Q: The target is the antitoxin SocA-like Panacea domain-containing protein from bacteria.

Target sequence: MNNPIQFKISHDKTTEVIIWLANMKPGIDIYHVAKVLFYADKMHINKYGRPITGDTYIRMPYGPVPSGLRDLITENSWLSPRQLNQIKNSLIIDKSDNHYKLAATREPDMNYFSKSDIICLKDSLSEYGEMSSDELYNSTHSEKCYYETAPDEKIDYALLIDDDNPAKNEILESMEEISQYIQV

Starting minibinder sequence: MTSGERHLLRILEHARTLVANGSAAQLARYDRFLEREIRLLDRAWPDGNDPEARRVRAGLQSILADVRRAAA

Predicted complex (target, then binder):
Amino acid sequence: MNNPIQFKISHDKTTEVIIWLANMKPGIDIYHVAKVLFYADKMHINKYGRPITGDTYIRMPYGPVPSGLRDLITENSWLSPRQLNQIKNSLIIDKSDNHYKLAATREPDMNYFSKSDIICLKDSLSEYGEMSSDELYNSTHSEKCYYETAPDEKIDYALLIDDDNPAKNEILESMEEISQYIQV
Amino acid sequence: MTSGERHLLRILEHARTLVANGSAAQLARYDRFLEREIRLLDRAWPDGNDPEARRVRAGLQSILADVRRAAA
């Protein structure tokens, strides 16, 4: 019996990713940020064999949701005071509606990023950051990881590996090992 | 420290626990994992010209040598 692949999120790295995205595209809303991260993670896994932040993706009605990123942007009460202060000192978040539009108030700490992280984040932002909400909806609902995961369940990271990836089995085995012993 | 260097450090930290207290089976599994990481790195950076990738590769090779010495 194969266990689903999950990782332990790096909240600190995730915060810097949010800042990076908001700095690159001021006014970006939570829906676009979430899908840009999802596709950046998918790209990173397929090329480099590991996730960017180790977030837990939940299969929600409007697509995969990185729950740790969502908690940070919504300033969820489960966050530690340190995490909440970090968000408040780094981002302006417009909570007047459900869009949660973001502006960064500082530069991201680039020590949190590899070159591969930046390549994938830039490519994802370029491709998906300019899509309409309807285009993003259609894109994510066509993803294997979406239609093979039951509503409200955690998405198995194995499902993000492209079926035609020639390194698919090696990536899967690498992620299985990383998930058990190595914090992302 | 970059994200790639941080990943390497975490791989090293786990290798140290296996060198100290790991079973032969655990060391063999980690040997295969380290070989796989090197192959994936080489696939991702086929030109070998990226300085961060070179440092990570050298670190992985050093860790692999340590694991193999412990398994001998």
């Amino acid at each position: 019996m194969n266990n689903p692949i999950q990782f332990k999120i790096s909240h600190d790295k995730t915060t810097e990713v949010i800042i990076w995205l908001a700095n690159m595209k001021p006014g970006i809303d939570i829906y676009h940020v979430a899908k840009v991260l999802f596709y950046a993670d998918k790209m990173h896994i397929n090329k480099y064999g590991r996730p960017i932040t180790g977030d837990t993706y939940i299969r929600m009605p409007y697509g995969p949701v990185p729950s740790g990123l969502r908690d940070l942007i919504t300033e969820n009460s489960w966050l530690s005071p340190r995490q909440l202060n970090q968000i408040k000192n780094s981002l302006i978040i417009d909570k007047s509606d459900n869009h949660y539009k973001l502006a960064a108030t500082r530069e991201p700490d680039m020590n949190y990023f590899s070159k591969s992280d930046i390549i994938c984040l830039k490519d994802s932002l370029s491709e998906y950051g300019e899509m309409s909400s309807d285009e993003l909806y259609n894109s994510t609902h066509s993803e294997k990881c979406y239609y093979e995961t039951a509503p409200d369940e955690k998405i198995d990271y194995a499902l993000l590996i492209d079926d035609d990836n020639p390194a698919k089995n090696e990536i899967l085995e690498s992620m299985e090992e990383i998930s058990q012993y190595i914090q992302v | 420290m970059t994200s790639g260097e941080r990943h390497l450090l975490r791989i090293l930290e786990h290798a140290r626990t296996l060198v100290a207290n790991g079973s032969a089976a655990q060391l063999a599994r980690y040997d295969r994992f380290l070989e796989r990481e090197i192959r994936l790195l080489d696939r991702a950076w086929p030109d070998g010209n990226d300085p961060e990738a070179r440092r990570v590769r050298a670190g992985l090779q050093s860790i692999l040598a340590d694991v193999r010495r412990a398994a001998a």

A: Every structure and every effect on binding described here comes from computation, not from experiment.

Q: What does the first trial, Arg39His in the binder's second helix, do?

A: Predicted binding is stronger, and this becomes the current lead. Arg39 forms a salt bridge with the target's Glu170, which histidine only grazes, while the binder's Arg6 gains contact with the target's Tyr112. These changes do not clearly explain the improvement.

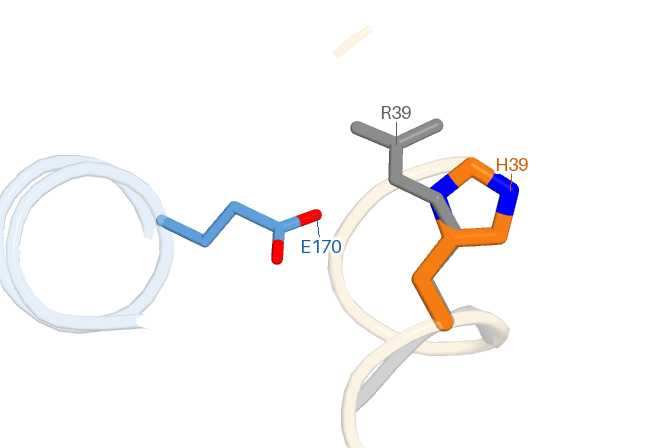
Arg39His beside Glu170, with the old side chain gray, the new one orange and target residues blue. Here and below, any dashes link polar atoms that lie close in one sampled model; only those that persist from model to model count as bonds in the text.

Q: What about Leu40Asp in the same helix, together with Asp50Gln in the following loop?

A: The pair comes out far behind in the prediction, with no reliable placement on the target. In the current lead, Leu40 rests against the target's Glu170 and Ile171, and Asp50 pairs with its Lys115. Putting a carboxylate beside Glu170 could be costly, as could neutralizing Lys115's partner, but the trial cannot separate them.

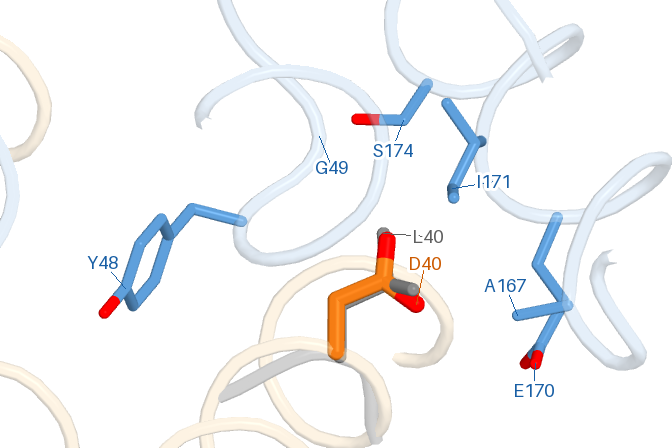
Leu40Asp overlaid on the earlier design's pose, near target residues Tyr48, Glu170 and Ile171.

Q: And His7Phe, in the binder's first helix?

A: Predicted binding is about the same, so the current lead stays. Phenylalanine keeps histidine's contacts with the target's Arg50 and Ile178 and also reaches Ile182. The binder's Tyr30 loses touch with the target's Glu177, which may offset that addition.

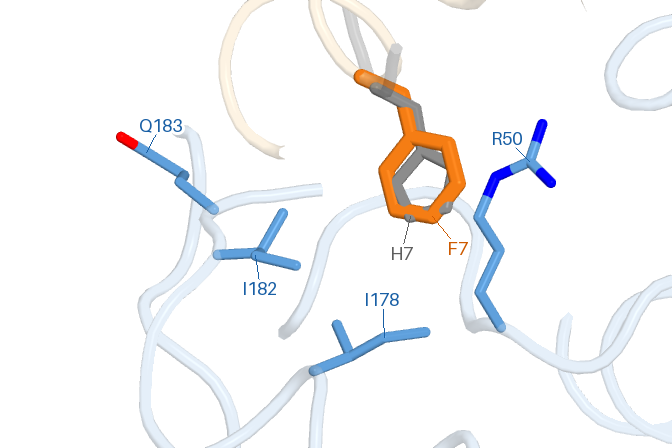
His7Phe among target residues Arg50, Ile178, Ile182 and Gln183.

Q: How does Gly4Ala fare, near the start of that helix?

A: It is a better predicted binder and joins His39 in the current lead. Both glycine and alanine only brush the target's Arg50 and Ser114, so contacts offer little explanation. Alanine favors helices more than glycine does and may steady this end of the binder.

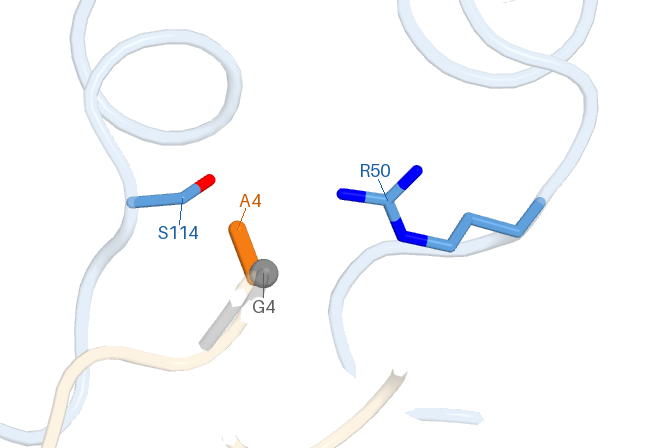
Gly4Ala near target residues Arg50 and Ser114.

Q: What happens with Glu37Lys, in the second helix?

A: Predicted binding is much weaker. Glu37 hydrogen-bonds to the target's Ser174, and with lysine no dependable complex emerges. A carboxylate can accept a hydrogen bond from serine while a charged lysine cannot, which may be why reversing the charge costs so much.

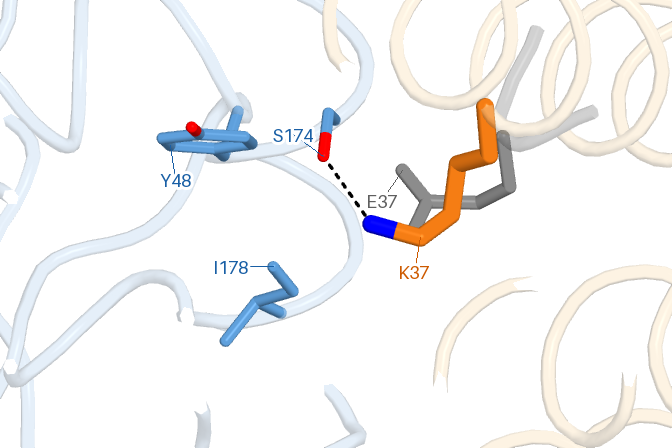
Glu37Lys near target residues Tyr48, Ser174 and Ile178.

Q: And His14Arg, in the first helix?

A: The prediction is essentially unchanged, and the mutation is not kept. Arginine lies against the target's Tyr181 as histidine does. Both have flat groups that can rest on an aromatic ring, which probably makes them interchangeable here.

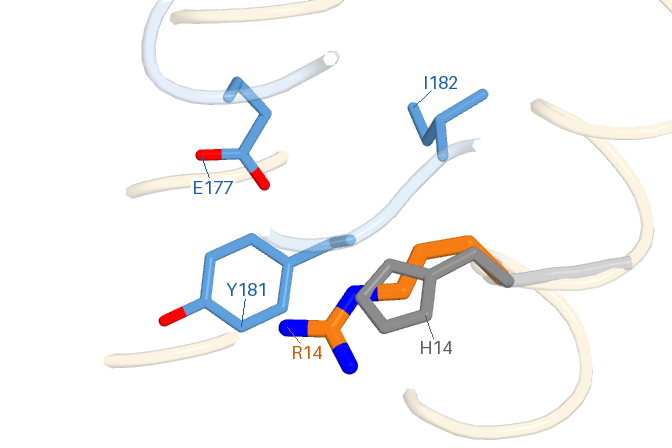
His14Arg with target residues Glu177, Tyr181 and Ile182.

Q: What does Glu52Leu do in the third helix?

A: It makes a far poorer predicted binder, whose position on the target is uncertain. Glu52 sits against the target's Ser114 and hydrogen-bonds to the backbone of its Lys115. Leucine's side chain cannot form that bond, suggesting that this spot needs a polar partner.

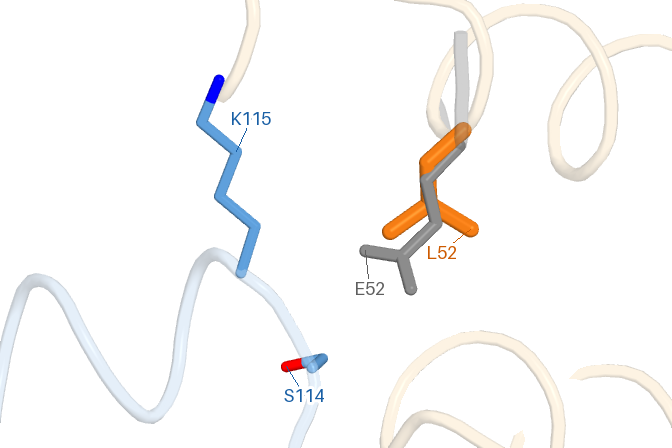
Glu52Leu superimposed on the earlier design's pose, beside target residues Ser114 and Lys115.

Q: How about His14Asp?

A: This comes out well behind the current lead in the prediction. Histidine's packing on the target's Tyr181 gives way to glancing contact with Tyr181 and Ile182. The binder's Arg29 and Phe33 also lose packing on the target's Glu177 and Ser174, respectively, although its Thr2 gains a backbone hydrogen bond to the target's Asn111. Short, negative aspartate seems unable to cover the ring as histidine and arginine do.

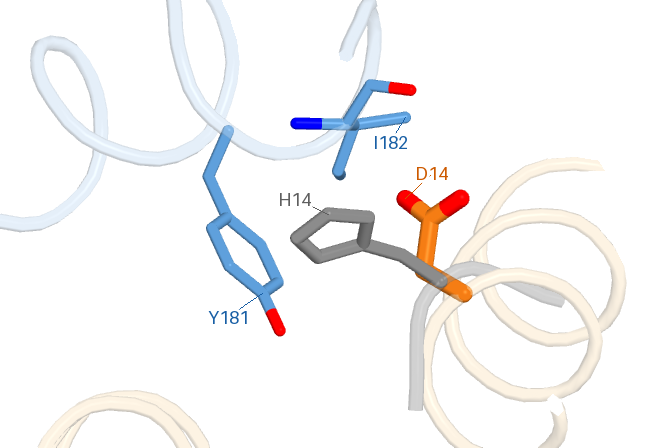
His14Asp beside target residues Tyr181 and Ile182.

Q: What comes of Phe33Tyr with Arg43Lys, both in the second helix?

A: Predicted binding is far weaker. Tyrosine keeps Phe33's contacts with the target's Ser174, Glu177 and Ile178 but loses Ile182. Arg43 hydrogen-bonds to the target's Asn165 and Asn46 backbone and rests on Ala167, whereas lysine merely skims Ala167. The Thr2 backbone bond appears again. Both mutations are chemically modest, and either could be responsible.

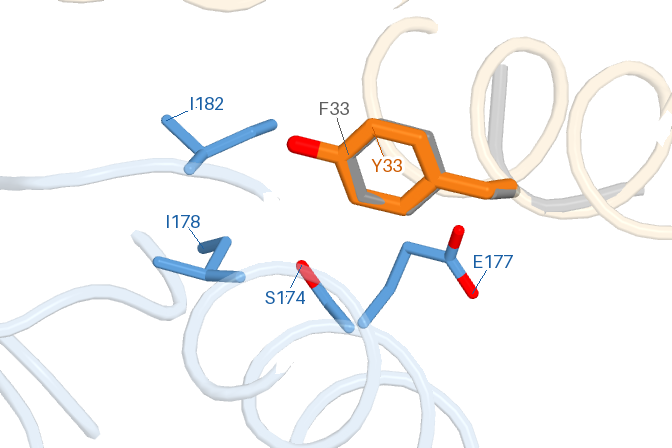
Phe33Tyr among target residues Ser174, Glu177, Ile178 and Ile182.

Q: And Arg43Ala alone?

A: It too is a much poorer predicted binder. Alanine makes no lasting contact with the target, so arginine's hydrogen bonds and packing both go, and the binder's Leu40 slips off the target's Glu170. Arginine's reach and broad tip probably help secure this end of the helix.

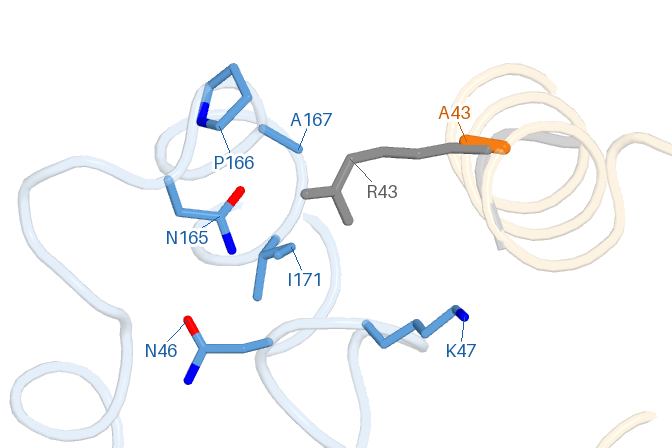
Arg43Ala near target residues Asn46, Asn165, Pro166 and Ala167.

Q: What if Phe33Ser is combined with Arg43His?

A: The prediction puts this far behind, without a trustworthy binding arrangement. Serine removes the ring that meets the target's Ile178 and Ile182, and histidine is shorter than the arginine that reaches its Asn46 and Asn165. Both are plausible costs, but their shares are unknown.

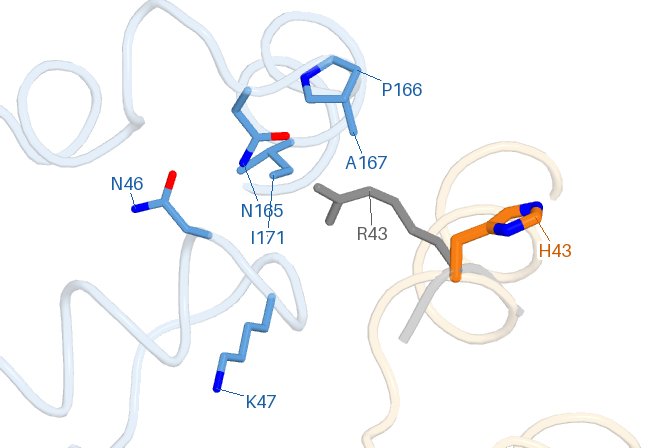
Arg43His placed on the earlier design's pose, near target residues Asn46, Asn165 and Ala167.

Q: How does His7Phe do together with His39Arg?

A: Predicted binding is stronger, and both enter the current lead alongside Ala4. Phe7 keeps the contacts with the target's Arg50 and Ile178 and adds Ile182 and Val184, hydrophobic partners suited to its ring. Arg39 restores the salt bridge to the target's Glu170, while the binder's Arg43 loses its hydrogen bonds. Neither mutation can take sole credit: before Ala4 was present, Phe7 was neutral and Arg39 trailed histidine, so context appears to matter.

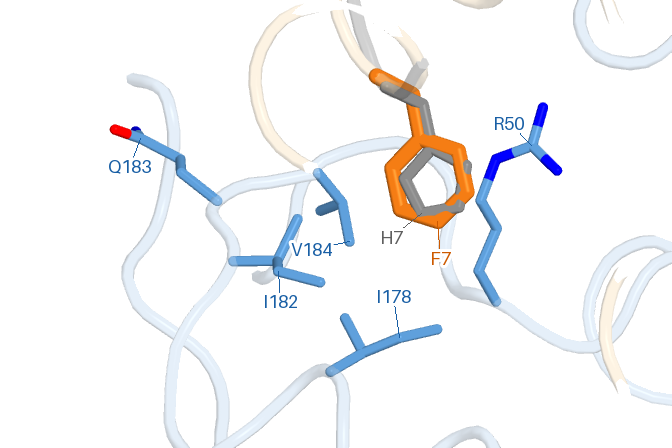
His7Phe with target residues Arg50, Ile178, Ile182 and Val184.

Q: What about Arg6Glu in the first helix with Arg36Met in the second?

A: The result is a poorer predicted binder. Arg6 hydrogen-bonds to the backbone of the target's Asn111, while glutamate finds no stable partner. Met36 still touches the target's Glu170 and Glu173 but gives up Arg36's salt bridge to Glu173 and contact with Ser174. The binder's Phe7 and Leu40 lose some packing, and its Tyr30 gains some. Removing positive charge from this acidic stretch may hurt, though that is not tested alone.

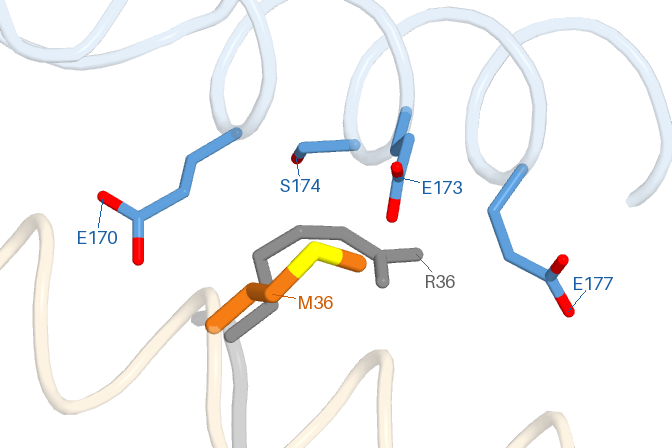
Arg36Met facing target residues Glu170, Glu173, Ser174 and Glu177.

Q: And Phe33Trp?

A: Predicted binding is much weaker. Tryptophan retains phenylalanine's contacts with the target's Ser174, Glu177, Ile178 and Ile182, and even adds a hydrogen bond to Ser174. The binder's Ser3 trades a hydrogen bond to the target's Ser114 backbone for packing. The contacts do not account for so large a drop, though the bulkier ring may fit awkwardly.

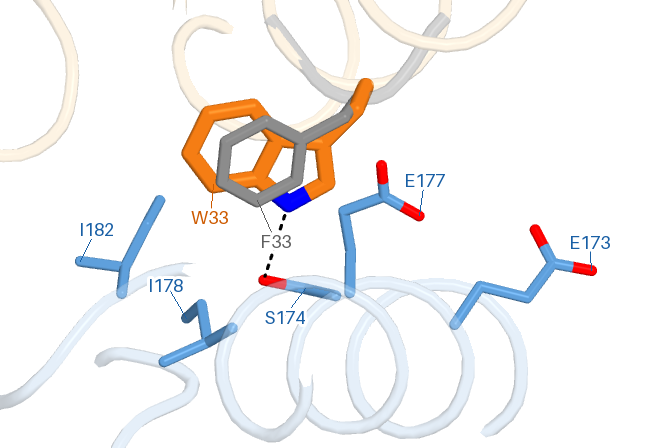
Phe33Trp among target residues Ser174, Glu177, Ile178 and Ile182.

Q: What do Trp45Leu and Asp50Pro do in the binder's loop?

A: They come out far behind in the prediction. Trp45 lies against the target's Tyr48 and Lys115, and Asp50 forms a salt bridge with that lysine, but neither replacement holds a contact. The binder's Ile11 also leaves the target's Ile182. The loop seems to be an anchor, although the two mutations cannot be weighed separately.

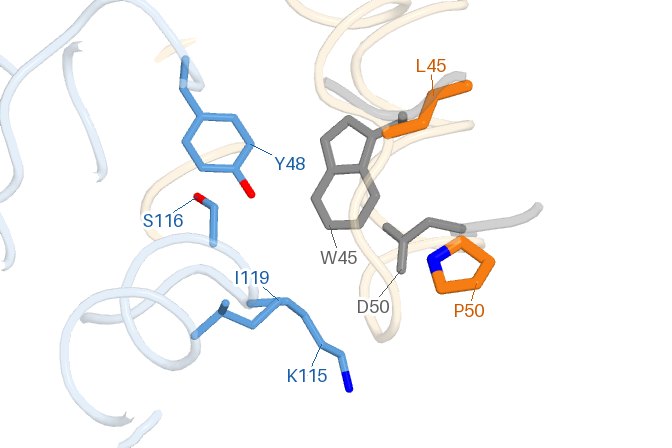
Trp45Leu and Asp50Pro near target residues Tyr48, Lys115, Ser116 and Ile119.

Q: How does Arg6Pro fare?

A: Predicted binding is about level with the current lead, which stays. Proline exchanges arginine's hydrogen bond to the target's Asn111 backbone for packing on Tyr112, Phe113 and Ser114. The binder's Glu5 gains a hydrogen bond to that serine, while its Ser3 loses bonds to the target's Lys13 and Ser114 and packing on Phe113. The gains and losses appear to cancel.

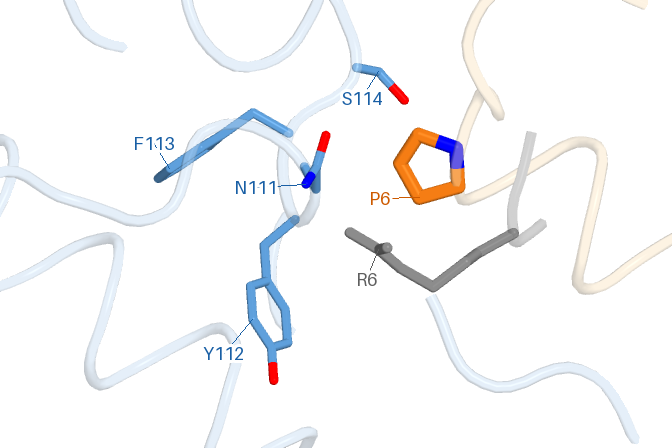
Arg6Pro beside target residues Asn111, Tyr112, Phe113 and Ser114.

Q: Which design is best overall?

A: The one carrying Gly4Ala and His7Phe, with position 39 back at its original arginine. It is a far better predicted binder than the start, and its interface is modelled with confidence.

Final sequence: MTSAERFLLRILEHARTLVANGSAAQLARYDRFLEREIRLLDRAWPDGNDPEARRVRAGLQSILADVRRAAA

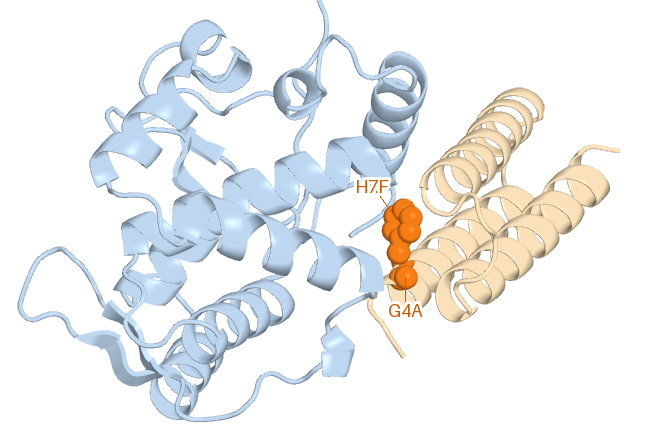
The whole final complex, with the target pale blue, the binder pale orange and side chains that differ from the start as orange spheres.

Q: What does this target want from a binder?

A: The predictions favor hydrophobic cover for the target's Ile178 and Ile182, supplied by the binder's Phe7, Ile11 and Phe33, with helix-friendly alanine at position 4. Binder position 14 takes histidine or arginine against the target's Tyr181.

Along the target's acidic helix, the best design sets Arg29, Arg36 and Arg39 opposite Glu177, Glu173 and Glu170, although histidine can also serve at 39. The binder's Glu37 bonds to the target's Ser174, nonpolar Leu40 meets Ile171, and long Arg43 reaches Pro166 and Ala167. Around the target's Tyr48, Ser114 and Lys115, the predictions favor keeping the binder's aromatic Trp45 and acidic Asp50 and Glu52. Support for positions 36, 40, 45 and 50 comes from paired mutations, so it is less certain, and positions 11 and 29 are untested.

In the binder, the predictions argue against aspartate at 14, tryptophan at 33, lysine at 37, alanine at 43 and leucine at 52. An added contact alone does not ensure stronger predicted binding.